Engineer: The target is a DUF3828 domain-containing protein from Pseudomonas, possibly just one domain of it. Target sequence: MADASASAQQTTQSFYSWYLKRLSDDKVPLNDNPQQMQQYVTQSLIKSIDKQAKSEDGLDEDYFIKSQDYDDSWLTHIQVTETATKGASAQENVVLGTTQDNSQVLNVTLSKDKDGWKITGVEIVPTEQ
The binder is a 63-residue minibinder made of three helices. Starting sequence: MSEKKRERWEELAERLLEAMEGHPELREEFLRYVIEKMAEIDDDLELFREYREFRRKLRKARA

In silico complex, binder last:
């Protein structure tokens, strides 16, 4: 559950642990758990993803993990490192899995509002160059 | 379903069907699913859920 006093790092850690668990239970959190999504992610990002997922161009992959499926190791190996923090904005490096597993590296941006830190964007970090 | 979405699904489906060689009951289940459901799924997040479900079924069949 999202906590208004949680740090940006704690918010991201909790989000990915929860999100991946939902995927492993064959859920689509944006559709099946919209209230919980809103505790972690800004409404503007949620609306943008939902619109794109239903558009003619669609999505090539899940927005938050930047792939079409997760690896089982990601459920228990989530590493969040703050790379920048200024005022109510944060940028983070998120590693899902390990180097011996099929790992994923993400750049996550967050902003803080009256209810706490919320994710505003996710981009993949290429593993080579 | 748009042409881009159909092409994306067809590519994923082809990969799954190839991986299901040797598992005829699961392959037939997947083919029936594709025929019955493709026109009904208009949300790519729901499509990825179905893709993950079949990948999990395949892993169980191989174990």
């Amino acid at each position: 559950m999202a906590d208004a006093s949680a740090s940006a790092q704690q918010t991201t850690q909790s989000f990915y642990s929860w999100y991946l668990k939902r995927l492993s239970d064959d859920k689509v959190p944006l559709n099946d758990n919209p209230q919980q999504m809103q505790q972690y992610v800004t409404q503007s990002l949620i609306k943008s993803i939902d619109k794109q997922a239903k558009s003619e161009d669609g999505l090539d992959e899940d927005y938050f993990i930047k792939s079409q499926d997760y690896d089982d190791s990601w459920l228990t190996h989530i590493q969040v490192t703050e790379t920048a923090t200024k005022g109510a904005s944060a940028q983070e490096n998120v590693v899902l899995g390990t180097t011996q597993d099929n790992s994923q590296v993400l750049n996550v941006t967050l902003s803080k509002d009256k209810d706490g830190w919320k994710i505003t964007g996710v981009e993949i970090v290429p593993t080579e160059q | 379903m748009s042409e881009k979405k159909r092409e994306r699904w067809e590519e994923l489906a082809e990969r799954l069907l190839e991986a299901m060689e040797g598992h005829p009951e699961l392959r037939e289940e997947f083919l029936r699913y594709v025929i019955e459901k493709m026109a009904e799924i208009d949300d790519d997040l729901e499509l990825f859920r179905e893709y993950r479900e079949f990948r999990r079924k395949l892993r169980k069949a191989r174990a």
What does the site look like?

Analyst: It is strongly acidic. The target offers D26, D32, D57, D60, E61, D62 and D69, with a greasy patch of V28, L30 and L59 among them and exposed backbone from A53 to L59. Helix 1 of the binder brings K4, K5 and R8 to the D57–D60 loop. Helix 3 lays L45, F48, R49, R52, R55 and R56 across the rest. Keep in mind that every structure and every verdict here is computed; nothing has been measured, so real binding remains unknown.

Engineer: The first variant carries K37→E. What does K37 do?

Analyst: K37 sits on helix 2 and has no steady contact with the target. The variant is much more likely to bind, by the model, and becomes the parent. E37 touches nothing either. The one change at the interface is that the binder's K5 now also packs on the target's G58, which is too little to explain so large a gain.

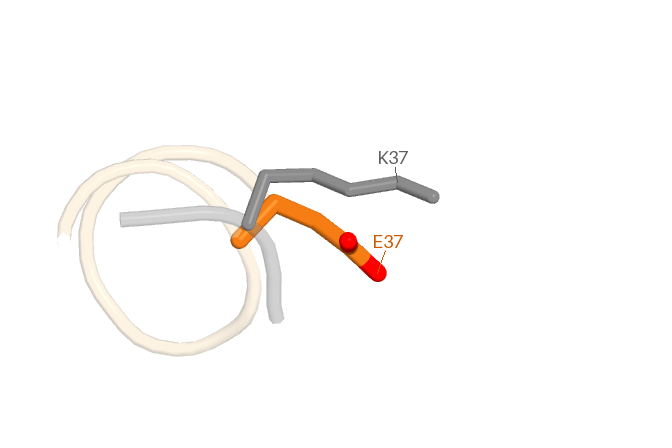
K37→E on the binder, old side chain gray and new one orange, with no target residue close enough to be drawn. In every panel, a dashed line is a polar contact in that particular model; the discussion ignores those that don't recur across predictions.

Engineer: Next, three mutations together: K5→N, R8→L and R52→P.

Analyst: All three old residues work hard. The side chain of K5 hydrogen-bonds to the backbone of the target's A53 and S55. R8 does the same at D57 and L59 and forms a salt bridge with D60. R52 packs on L23, D69 and Y70 and bonds to the backbone of K27. The variant scores far below the parent and is dropped, with no dependable placement on the target. Two positive charges are lost beside acidic residues, and proline tends to break a helix, so any of the three could be responsible.

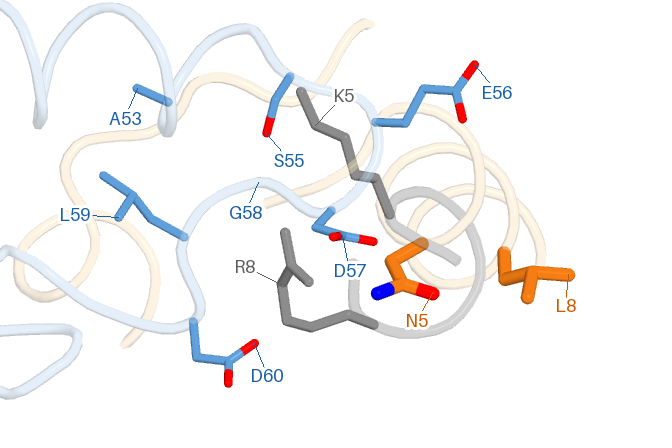
K5→N and R8→L laid onto the parent's pose, near the target's A53, S55, E56, D57, G58, L59 and D60.

Engineer: Now a single mutation, R56→L.

Analyst: R56, on helix 3, makes a salt bridge with the target's D26. Without it, the variant is predicted to bind far more weakly, and the model finds no pose to trust. The parent stays. Leucine has no charge to offer D26, which is probably the problem.

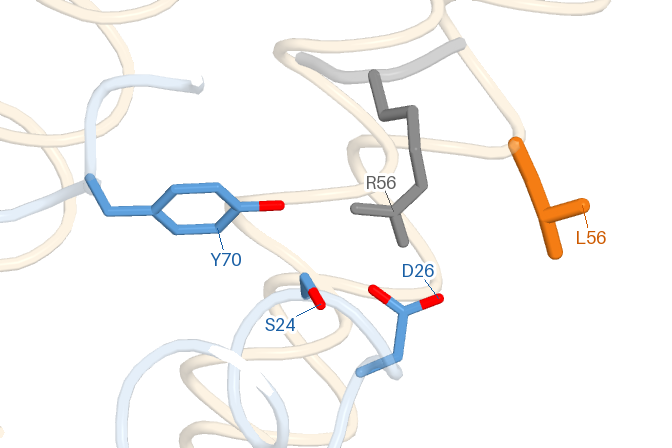
R56→L laid onto the parent's pose, near the target's S24, D26 and Y70.

Engineer: What about R49→A, E50→I and E53→K in one variant?

Analyst: R49 packs on the target's D26, K27 and V28. E50 has no steady contact. E53 lies against D26, acid beside acid. The modelled interface deteriorates badly, leaving no reliable contacts to read, and the parent is kept. Alanine gives up both the length and the charge of R49, a plausible cause, but this variant can't separate the three mutations.

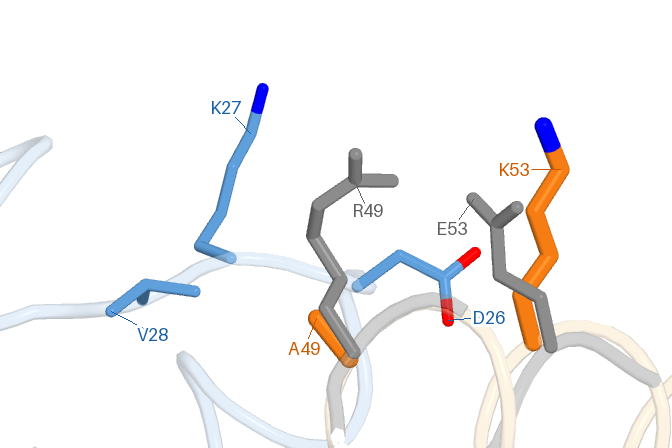
R49→A and E53→K, near the target's D26, K27 and V28.

Engineer: K5→M, on its own?

Analyst: Here K5 is tested alone, with its side-chain bonds to the backbone of A53 and S55 and its packing on E56, D57 and G58. The variant is much less likely to bind, by the model, so the parent holds. M5 only grazes A53, and the packing of R8 on D60 and of L12 on Q68 goes too. Methionine is similar in length but has no charge and can't replace those hydrogen bonds, which likely accounts for the drop.

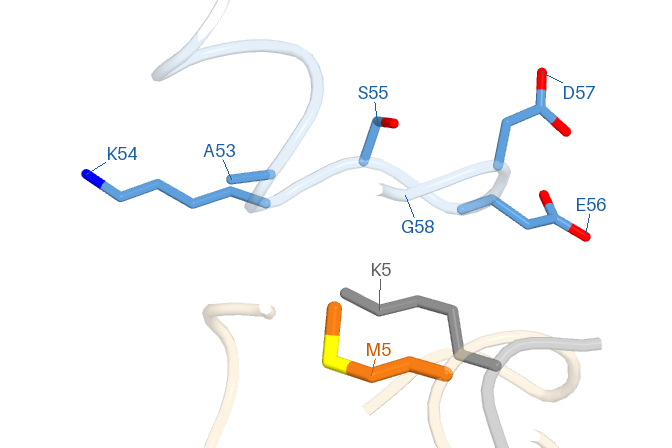
K5→M, near the target's A53, K54, S55, E56, D57 and G58.

Engineer: Then D43→F, F48→Q and R49→T together.

Analyst: D43, in the loop before helix 3, hydrogen-bonds to the target's N31 and packs on K54, though it also sits near the like-charged D50. F48 packs on L59, D60, E61 and Q68, and R49 covers D26, K27 and V28. The variant scores far below the parent, which carries on, and again there is no believable pose. The mutations remove an aromatic ring and a positive charge from the contact surface; which loss matters most is not resolved.

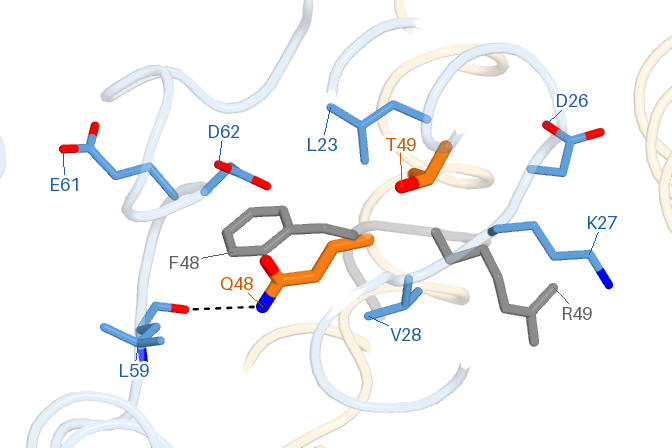
F48→Q and R49→T, near the target's L23, D26, K27, V28, L59, E61 and D62.

Engineer: Back to helix 1, with E11→R.

Analyst: E11 has no steady contact with the target. The modelled interface improves, and the variant becomes the new parent, now carrying K37→E and E11→R. R11 makes no steady contact either. Swapping a negative charge for a positive one may suit such an acidic target at longer range, but the contacts don't show it.

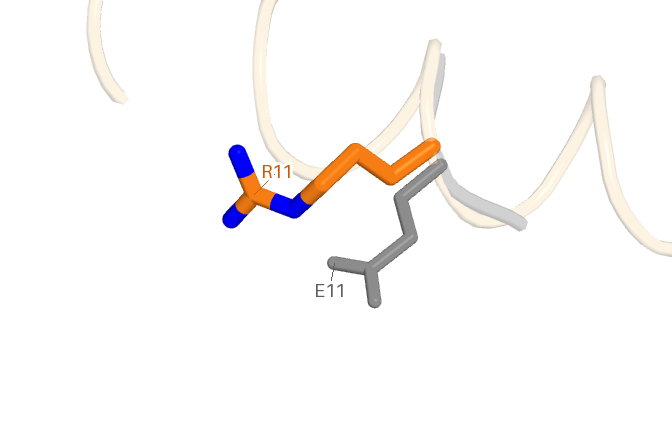
E11→R on the binder, with no target residue close enough to be drawn.

Engineer: E53→K alone would put a positive charge next to D26. How does it do?

Analyst: E53 is the acid lying near the target's D26, so the swap looks sensible on paper. Even so, the variant is predicted to bind far more weakly, and it is not kept. K53 does pack on D26, and F48 gains D62, while S2 loses its hydrogen bond to the backbone of E56. Those contacts don't explain so large a fall.

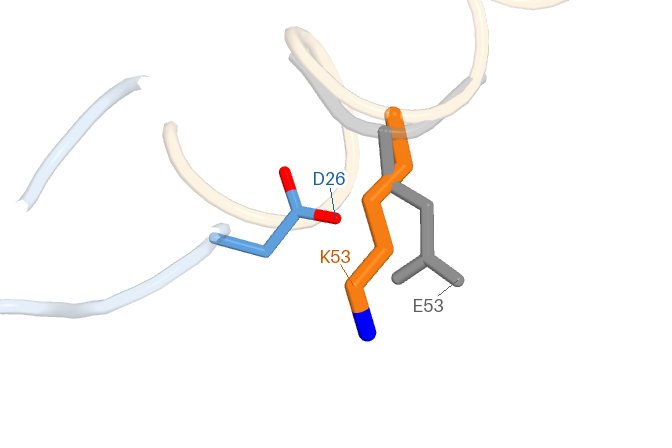
E53→K, near the target's D26.

Engineer: L45→N next. That residue looks central.

Analyst: It is: L45 packs on the target's V28, L30, A53 and L59. The variant scores far below the parent and goes no further. N45 touches the same patch only lightly, and R55 loses its packing and salt bridge with D69, although R11 picks up a salt bridge with D60. A small polar side chain is a poor filler for a greasy patch, the likeliest reason here.

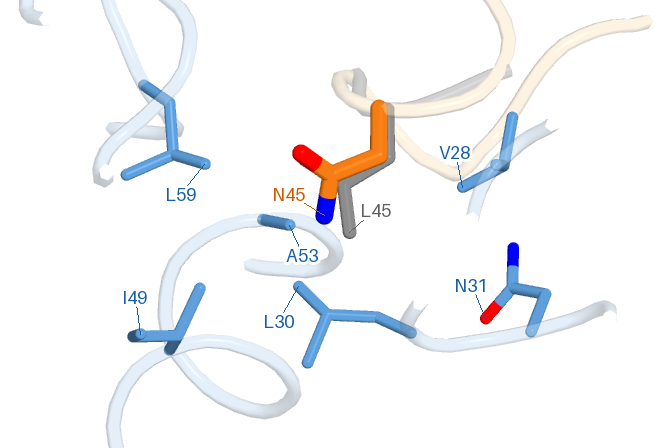
L45→N, near the target's V28, L30, N31, I49, A53 and L59.

Engineer: A61→L, close to the end of helix 3?

Analyst: A61 has no steady contact. The variant is much less likely to bind, by the model, and the parent remains. L61 touches nothing either, but the contacts around it shift. R8 loses its salt bridge with D60, R59 loses one with D69, and R55 no longer packs on D69; R11 gains a salt bridge with D60 and R15 a hydrogen bond to Q68. Why a distant leucine would cause this is unclear.

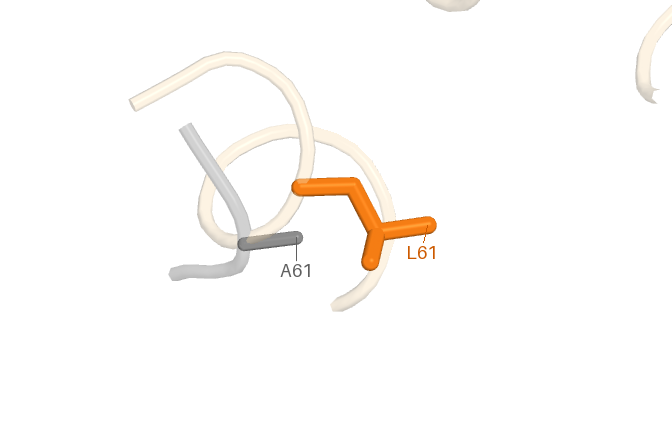
A61→L on the binder, with no target residue close enough to be drawn.

Engineer: Three on helix 3: F48→L, R49→P and R59→L.

Analyst: F48 packs on L59, D60, E61 and Q68, R49 on D26, K27 and V28, and R59 holds a salt bridge with D69. The modelled interface deteriorates sharply, with no pose worth reading, so the parent stands. Two positive charges disappear and a proline enters a helix, either of which could do the damage.

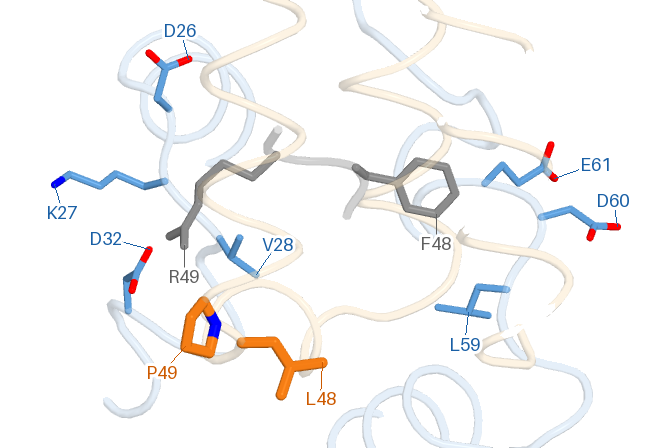
F48→L and R49→P laid onto the parent's pose, near the target's D26, K27, V28, D32, L59, D60 and E61.

Engineer: Now L45→N returns, joined by R15→E and I35→E.

Analyst: R15 and I35 have no steady contact with the target; L45 has its packing on V28, L30, A53 and L59. This variant scores above the parent and replaces it, so all three mutations are carried forward. N45 still makes only light contact, E15 and E35 make none, and E46 now packs on V28. Since L45→N alone did badly, its partners seem to make it tolerable, but the contacts don't show how, and R15→E and I35→E have no separate test.

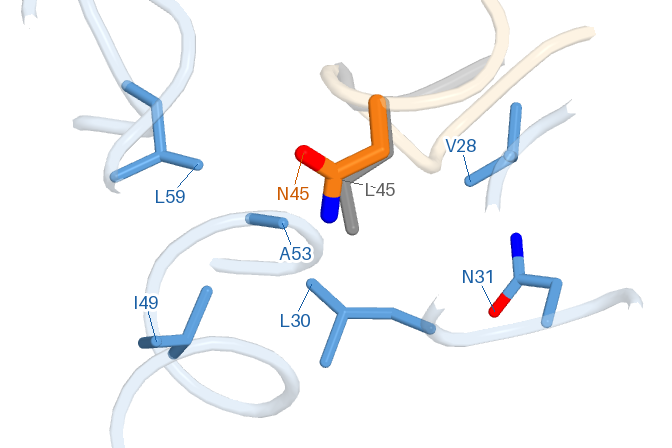
L45→N, near the target's V28, L30, N31, I49, A53 and L59.

Engineer: From this parent, D43→L, D44→F and R59→H.

Analyst: D43 bonds to N31 and packs on K54. D44 shares a backbone-to-backbone hydrogen bond with A53, and its side chain bonds to the backbone of L59. R59 pairs with D69. The variant is predicted to bind far more weakly, without a credible pose, and is set aside. Two polar residues become greasy ones where hydrogen bonds were being made, a likely but unseparated cause.

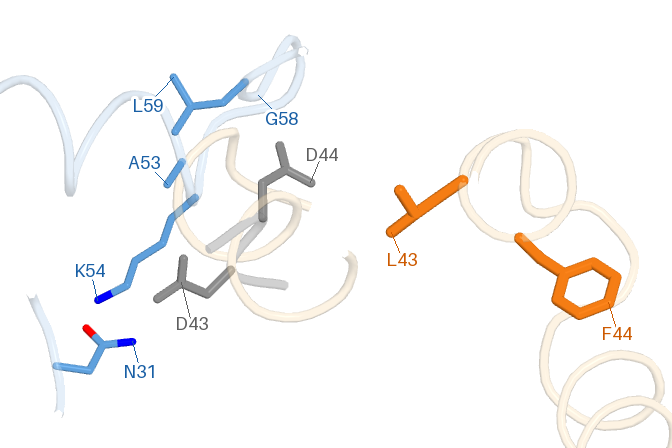
D43→L and D44→F laid onto the parent's pose, near the target's N31, A53, K54, G58 and L59.

Engineer: E53→M takes the charge away without reversing it.

Analyst: E53 still sits near D26, like beside like. The variant scores level with the parent, so it isn't adopted. M53 packs on D26. Any relief from removing the repulsion seems too small to register.

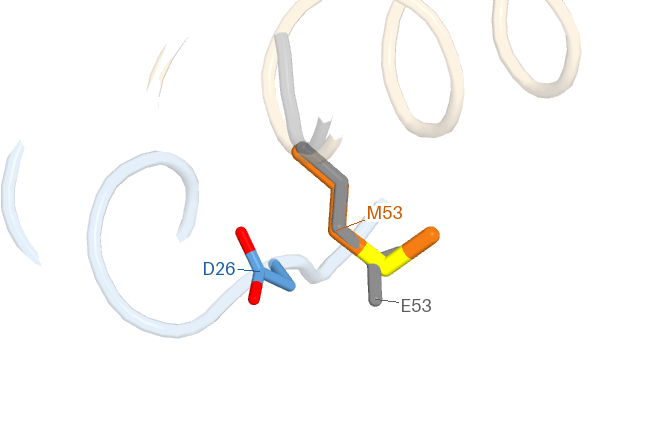
E53→M, near the target's D26.

Engineer: R49→E, by itself?

Analyst: In this parent R49 packs on D26, K27 and V28 and also forms a salt bridge with D32. The modelled interface deteriorates severely, the placement is lost, and the parent is retained. An acid facing D26 and D32 should be repelled where arginine was attracted.

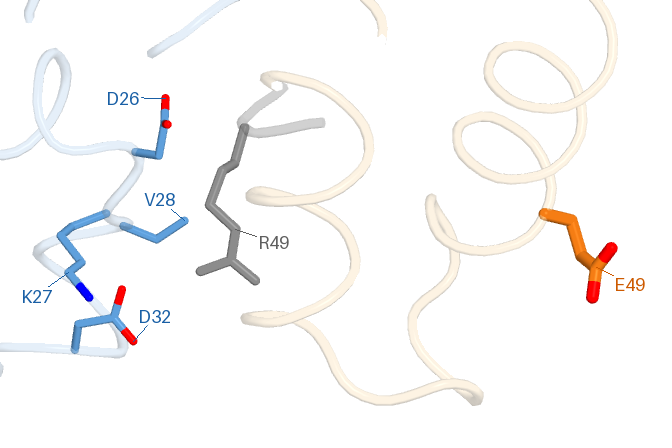
R49→E laid onto the parent's pose, near the target's D26, K27, V28 and D32.

Engineer: And D44→F alone?

Analyst: That isolates D44, with its backbone bond to A53, its side-chain bond to the backbone of L59, and its packing on A53 and G58. The variant is much less likely to bind, by the model, and is rejected. F44 keeps the backbone bond and packs on G58 and L59, but the side-chain bond is gone, as is K5's bond to A53. Phenylalanine's ring can't make up for that lost polar contact, it seems.

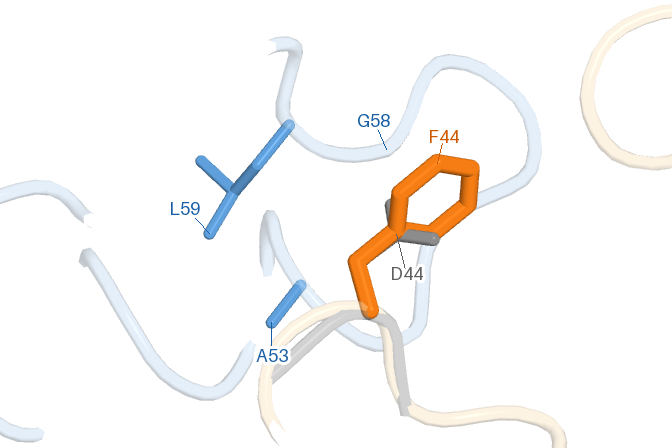
D44→F, near the target's A53, G58 and L59.

Engineer: Last, R49→L: still bulky, but neutral.

Analyst: R49 has the same packing and the same salt bridge with D32 to lose. The variant scores far below the parent, with no pose to rely on, and the parent is unchanged. Bulk without charge appears not to be enough here.

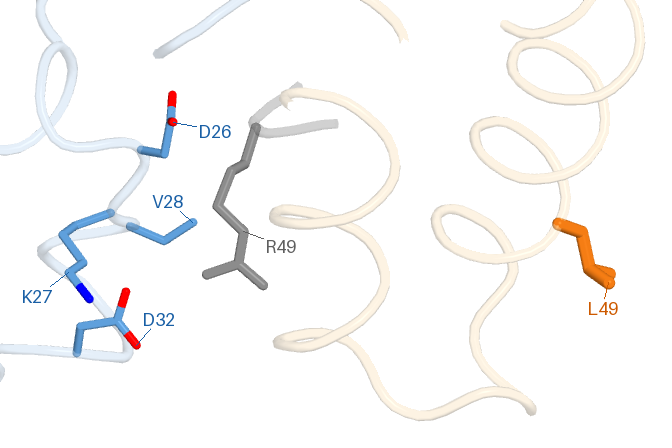
R49→L laid onto the parent's pose, near the target's D26, K27, V28 and D32.

Engineer: So which design ends up best?

Analyst: The parent carrying K37→E, E11→R, R15→E, I35→E and L45→N. It scores far above the start, and its modelled interface is confident. Final sequence: MSEKKRERWERLAEELLEAMEGHPELREEFLRYVEEEMAEIDDDNELFREYREFRRKLRKARA

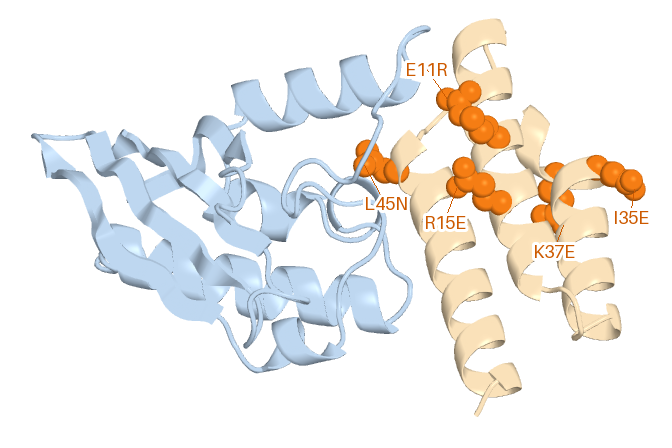
The whole final complex, target pale blue and binder pale orange, with the side chains that differ from the start as orange spheres.

Engineer: What does this target want from a binder?

Analyst: The predictions favor long, positively charged side chains facing its acids. R49 is the clearest case: glutamate and leucine each fail there alone, and alanine, threonine and proline fail in company. R56 opposite D26 and K5 over the A53–S55 backbone also fail when made neutral. R8, R52 and R59 look similar from their contacts, but were changed only alongside other residues.

D44 is the useful exception, an acid whose side chain bonds to the backbone of L59; phenylalanine is a poor substitute. D43 and F48 probably matter too, through N31 and K54 and through the L59–E61 stretch, though neither was tested alone.

Position 45 depends on context: leucine fills the greasy patch, and asparagine is accepted only with R15→E and I35→E. At E53, methionine is neutral and lysine harmful, so adding positive charge is not a rule to apply everywhere. Away from the contacts, K37→E and E11→R help while A61→L hurts, so positions that touch nothing still deserve testing. What to avoid, on these predictions, is neutral or acidic replacements for the key basic residues, and greasy ones for D44.